Scientist: A tyrosine, the middle one of three in a row, marks this site on a SigE family RNA polymerase sigma factor from Actinomycetes.

The target is: MGRPGADRAAFDVFFADHYRELARFAYLLTGDHHAADDVTAEAMAEAWKSWTRVASTDWPLAYVRRIVANIAGARTTRLVRERHGWWLWSAGRGEQSEDPDTDAALDLRKALLRMPARKRACVVLRYYYGLSERETAETLGIAVGTVKSQSSRGLEELAALLRGSRSAPSAERGGNRRSTAEGATR

The starting minibinder, 89 residues long, is: MLSEEERRKRLAERLYKEGLKALERFKEEVSKAETLEEFARVLNKYHEELKRAREQGVSHKLVEVGLRFWYVLDIAYARVKELERRRRQ

Predicted structure:
């Protein structure tokens, strides 16, 4: 459709229908509400610029999710750390709930945000949103095999964190004192 | 009789099936919550179920269920916040 008025109306419907979900996706990827709003606004601006192409795809939402993931990935911050869900923490705690298990959902969110951006996106799309491996691969523009390996590794990392703080006794008996191999530079 | 690995696999599958059933109950109960207090009560109930499942063992399948719970929780929380905002008017 080449008419600006018709394209604008269709875009406005898409915006109203999907903005909230896209912002949530951006939040899961960035861990920060301010960054998520910026990412989403940028993605929607890009979607408008490419609207003829977006609207002609079989799955416009996936197309725009890819834009969101790309923008969020470029803005990846290693410092997404302490902004766990205040709303969930407050709602689950009441005024006297200090039960360490009250924040198990917060543990998953915190652990997810510590992952590298691609692995995080794979886990979020696959298991939070329930997309198939193929749908996730199409959304992120990566191979299905990459989705399989990244999501599987991500789930294992989350499971390990939730099992607790136990040291990995068999994992490392040899390399104690991390100082052994690295005095080389001096 | 069964290897340790096989016992863990059977436990993980059982917890997965139980988790999926709990997820459906959570969806039903939380959809009825209209205040943050009601939402927190439902959430706390299912938090205890997750705690008991974690004590039995944590696997990929339990984590998968947890991520689905998180999605449902996010949607329900947003709904309840909106309802409470309207009540303050």
């Amino acid at each position: 459709m080449g008419r600006p008025g018709a394209d604008r109306a269709a875009f406005d419907v898409f915006f109203a229908d999907h903005y909230r979900e896209l912002a949530r996706f951006a939040y899961l990827l960035t861990g920060d509400h301010h960054a998520a709003d910026d990412v989403t606004a940028e993605a929607m601006a890009e979607a408008w610029k490419s609207w003829t192409r977006v609207a002609s795809t079989d799955w416009p939402l996936a197309y725009v999710r890819r834009i969101v993931a790309n923008i969020a990935g470029a803005r990846t911050t290693r410092l997404v750390r302490e902004r766990h869900g205040w709303w969930l923490w407050s709602a689950g705690r009441g005024e006297q709930s200090e039960d360490p298990d009250t924040d198990a959902a917060l543990d998953l969110r915190k652990a997810l945000l510590r992952m590298p951006a691609r692995k995080r996106a794979c886990v979020v799309l696959r298991y939070y949103y329930g997309l198939s491996e193929r749908e996730t691969a199409e959304t992120l523009g990566i191979a299905v095999g990459t989705v399989k390996s990244q999501s599987s590794r991500g789930l294992e990392e989350l499971a390990a964190l939730l099992r607790g703080s136990r040291s990995a006794p068999s994992a490392e008996r040899g390399g104690n004192r991390r100082s052994t191999a690295e005095g080389a530079t001096r | 009789m069964l290897s340790e690995e096989e016992r863990r696999k059977r436990l993980a599958e059982r917890l997965y099936k139980e988790g999926l059933k709990a997820l459906e109950r959570f969806k039903e109960e939380v959809s009825k919550a209209e205040t943050l207090e009601e939402f927190a009560r439902v959430l706390n109930k299912y938090h205890e179920e997750l705690k008991r499942a974690r004590e039995q063992g944590v696997s990929h399948k339990l984590v998968e269920v947890g991520l689905r719970f998180w999605y449902v929780l996010d949607i329900a929380y947003a709904r309840v916040k909106e309802l409470e905002r309207r009540r303050r008017q």

Colleague: That tyrosine is the target's Y128. Every structure and binding outcome we discuss is computed, and none is measured.

Scientist: Would a binder with K51H and H60Y bind better or worse than the start?

Colleague: Worse, by prediction, so the start remains the template, our best design so far. K51, in the binder's helix 2, rests against target D101, and H60, in helix 3, against target L155. Histidine may suit that aspartate less than a positive lysine does, but the variant cannot be placed reliably.

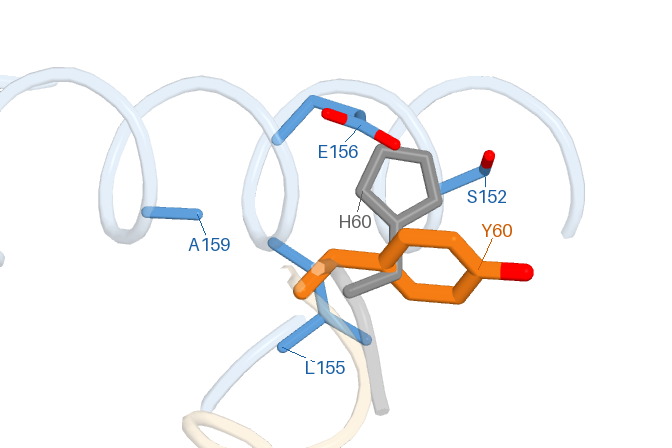
H60Y near target L155 and E156, with the old side chain gray, the new one orange and target residues blue. The close-ups each come from a single predicted structure, whose polar contacts are dashed; the discussion ignores those that don't recur across predictions.

Scientist: Is the R68I and Y77F variant a stronger or weaker binder?

Colleague: Much weaker, as modelled. In helix 3, R68 hydrogen-bonds to the backbone of target Y128, while Y77 grazes target A91. The new pose is uncertain, but an isoleucine side chain cannot make that bond, which may contribute.

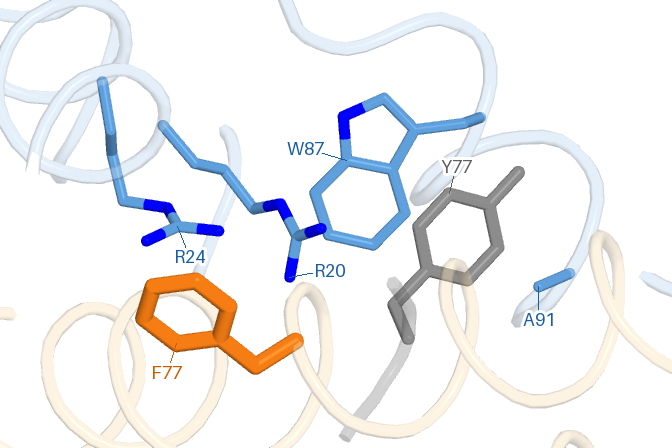
Y77F near target W87 and A91, with the variant laid onto the earlier pose.

Scientist: Do H47Y and S59Q leave binding increased, decreased or unchanged?

Colleague: Sharply decreased, in the prediction. H47 in helix 2 lies against target D103, and the binder's loop residue S59 brushes target A159 and R163. Tyrosine might be too bulky at 47, though no dependable pose shows it.

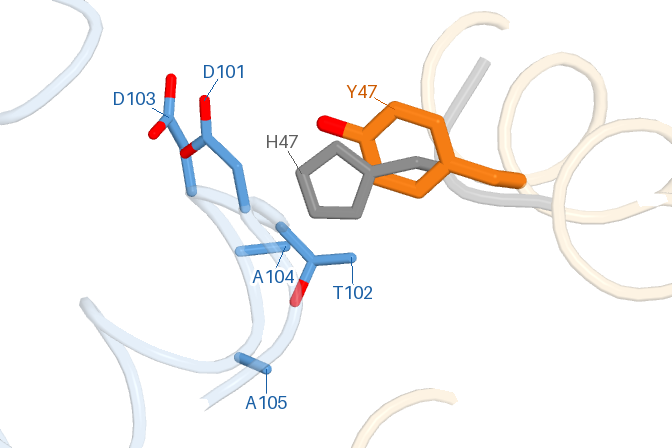
H47Y beside target T102, D103 and A104.

Scientist: What consequence do V63I and A78L have?

Colleague: Predicted binding becomes weaker. In helix 3, V63 nestles among target L155, L158 and A159, and A78 just reaches target R24. Both changes add bulk, so crowding is plausible, but the variant's placement is unresolved.

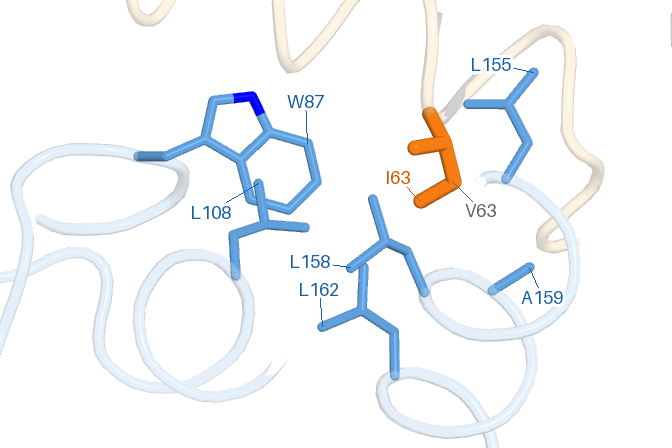
V63I among target L155, L158 and A159.

Scientist: Are H47R and Y71E likely to hurt the interaction?

Colleague: Yes, they are expected to hurt it. Arginine could in principle pair with target D103, but glutamate removes the helix 3 ring that leans on target Y128 and Y129. Without a trustworthy pose, blaming that loss is only an inference.

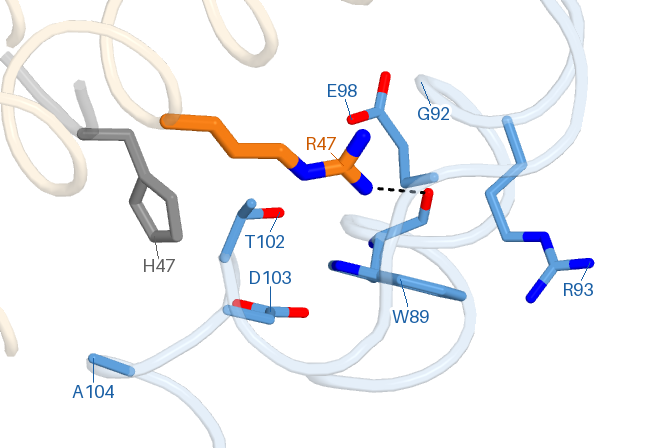
H47R near target T102, D103 and A104.

Scientist: How would N44F and L67V change the interaction?

Colleague: They are predicted to weaken it greatly. N44 in helix 2 has no lasting partner, whereas L67 in helix 3 presses on target Y127. The shorter valine may fall short of that ring, though the new arrangement is unclear.

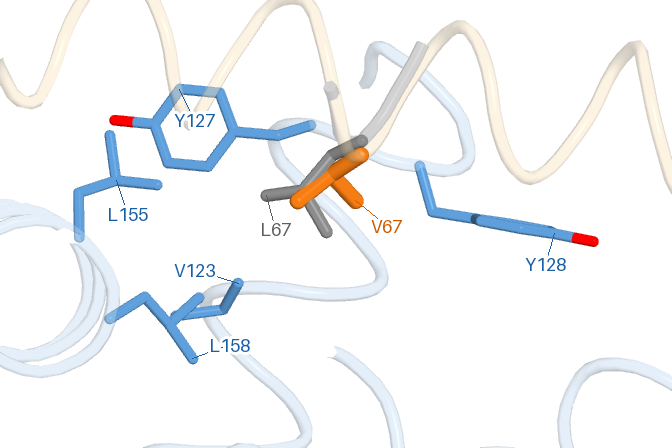
L67V near target V123, Y127 and Y128.

Scientist: Would E48R with E64Q bind better or worse than the template?

Colleague: About the same, as computed, so neither is kept. Position 48 in helix 2 goes from no steady partner to a salt bridge with target E95. In helix 3, Q64 keeps glutamate's contact with target Y127 and adds L155. These extra contacts bring no evident benefit.

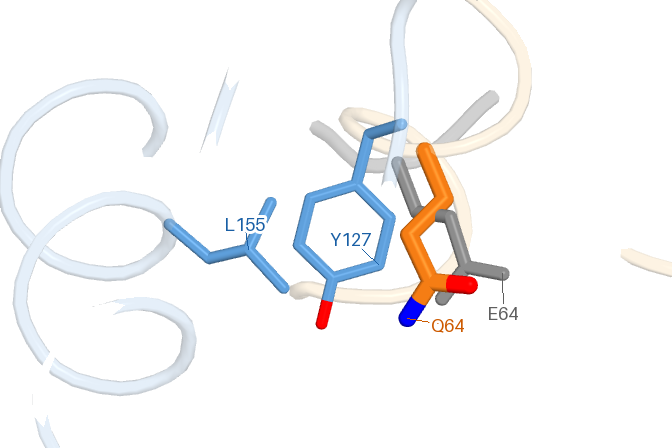
E64Q beside target Y127 and L155.

Scientist: Is K51R with E64D stronger or weaker?

Colleague: Far weaker, by prediction, although both charges are preserved. Aspartate may be too short to reach target Y127, or arginine may fit poorly beside target D101. There is no reliable pose to decide between them.

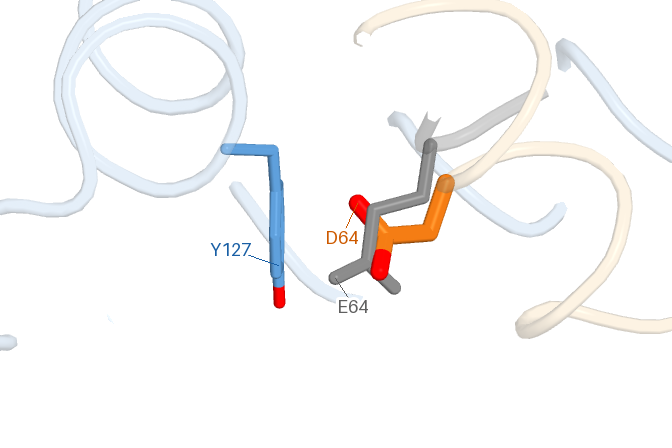
E64D beside target Y127.

Scientist: How would you classify the effect of H47Q and I75N?

Colleague: Predicted binding is greatly increased, and this becomes the template. In helix 3, I75 only skims target R24, while N75 hydrogen-bonds to it. Q47 touches target D103 less than histidine does. A polar partner for the arginine, relief near the aspartate, or both could explain the gain.

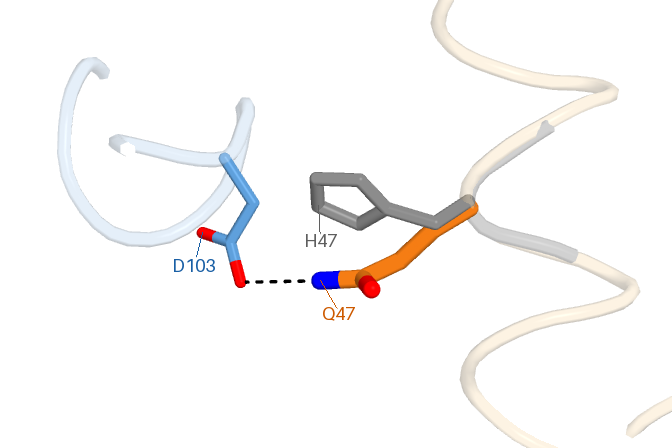
H47Q beside target D103, with the old binder laid onto the new pose.

Scientist: What follows from L50Y and V58W?

Colleague: Modelled binding is essentially unchanged, and the template stays. In helix 2, Y50 keeps leucine's contact with target A104, adds D103 and hydrogen-bonds to D107. In the binder's loop, W58 keeps valine's hold on target A159 and R163 and adds L162. The contacts don't explain why nothing is gained.

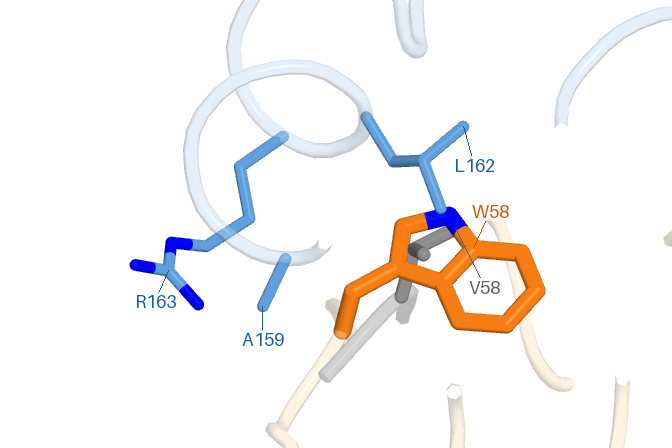
V58W against target A159, L162 and R163.

Scientist: Are A40Y and W70L likely to hurt?

Colleague: No, they are predicted to help a great deal, and both join the template. A40 in helix 2 has no regular partner, but Y40 lies on target P100, and aromatic rings pair well with proline. In helix 3, L70 gives up tryptophan's contacts with target L28 and L112 but retains A105, L108, R109 and Y128. Binder D74 also gains a salt bridge with target R109, and binder L73 meets P100. Leucine may let the helix settle better, though this round cannot separate the two changes.

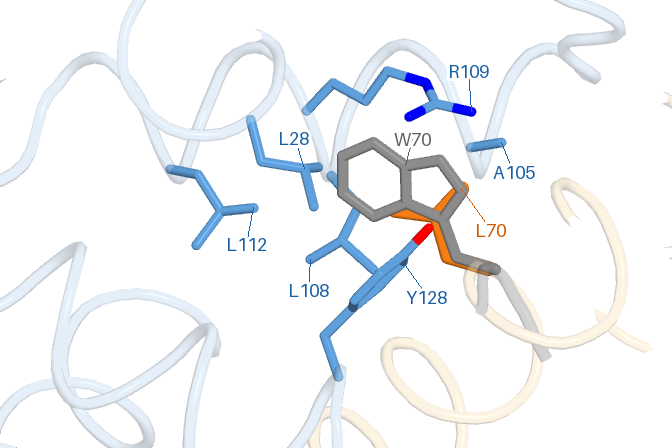
W70L among target A105, L108, R109 and Y128.

Scientist: How would R68E and L73R alter the interaction?

Colleague: They would weaken it, according to the prediction, and are dropped. Position 68 only grazes target Y127 before and after. In helix 3, R73 keeps leucine's contact with target P100 and pairs with D99, but brings its positive charge near target R109. Repulsion may be why binder L70 and D74 both lose that arginine.

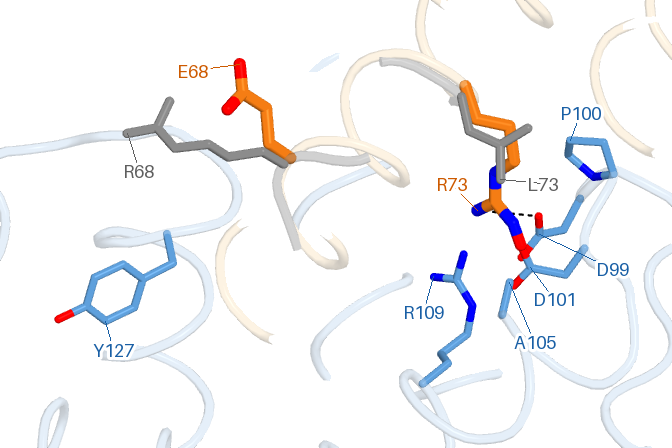
L73R and R68E with target D99, P100, R109 and Y127.

Scientist: Would L43A with Q47G bind better or worse?

Colleague: Better, as modelled, and both are carried forward. These helix 2 positions go from resting on target T102 to scarcely reaching it. Binder K51 gains a salt bridge with target D103, although binder E48 also nears that negative charge. Binder R54 trades its bonds to target D107 and the L162 backbone for one to the A104 backbone. Smaller residues perhaps let the helix sit more favorably.

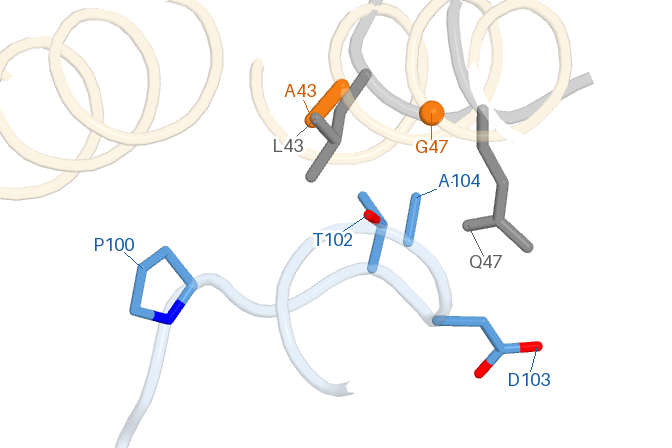
Q47G and L43A near target T102, D103 and A104.

Scientist: Is Y71D with Y77I stronger or weaker?

Colleague: Weaker in the prediction, so the template holds. D71 still touches target Y128 but loses Y129. Y77 now lies along the target loop at E98, D99 and P100, whereas I77 merely brushes P100. Binder F39 and L73 lose that proline too. The broad rings probably cover these surfaces better.

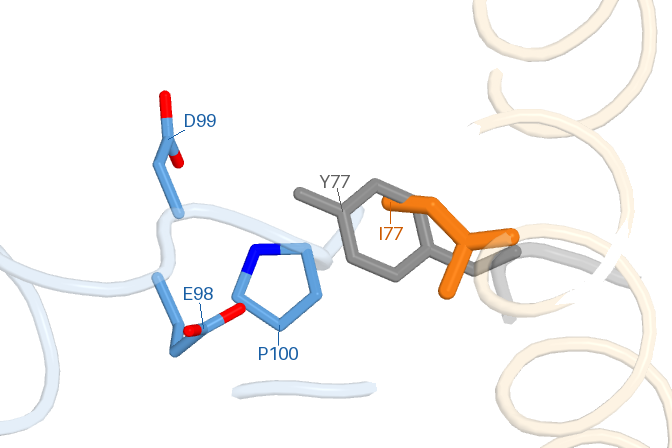
Y77I beside target E98, D99 and P100.

Scientist: Do Y40L and G66I increase binding, decrease it or leave it unchanged?

Colleague: Computed binding is greatly decreased. Y40 covers target P100 and hydrogen-bonds to the D99 backbone; L40 does neither, only skimming target W89 and G92. In helix 3, I66 presses on target L108, which glycine hardly touches. The bridge from binder K51 to target D103 also disappears. Losing the tyrosine, wedging in the isoleucine, or both may be responsible.

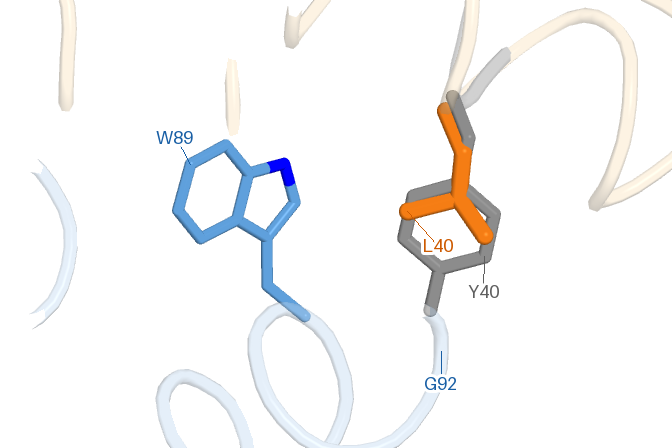
Y40L near target W89 and G92, with the old binder laid onto the new pose.

Scientist: Which design ranks best overall?

Colleague: The template carrying A40Y, L43A, H47G, W70L and I75N. It is predicted to bind far better than the start, with a confidently modelled interface.

Its sequence is: MLSEEERRKRLAERLYKEGLKALERFKEEVSKAETLEEFYRVANKYGEELKRAREQGVSHKLVEVGLRFLYVLDNAYARVKELERRRRQ

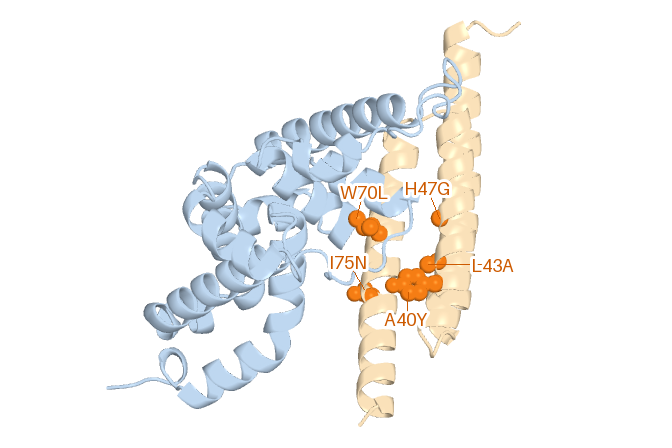
The whole final complex, with the target pale blue, the binder pale orange and side chains that differ from the start as orange spheres.

Scientist: So what does this target want from a binder?

Colleague: Changes come in pairs here, so each position's preference is inferred. The predictions favor binder tyrosines at 40 and 77 around target P100, and at 71 against target Y128 and Y129. They favor moderately sized hydrophobic residues along helix 3, namely V63, L67, L70 and L73, and small ones at 43 and 47 facing target T102. Polar links complete the interface: binder N75 to target R24, D74 to R109, K51 to D103, and R68 to the Y128 backbone.

They disfavor tyrosine or arginine at binder position 47, acids at 71, shorter side chains at 64 and 67, and positive charge beside target R109. Extra contacts alone, as at 48, 50 and 58, need not improve predicted binding.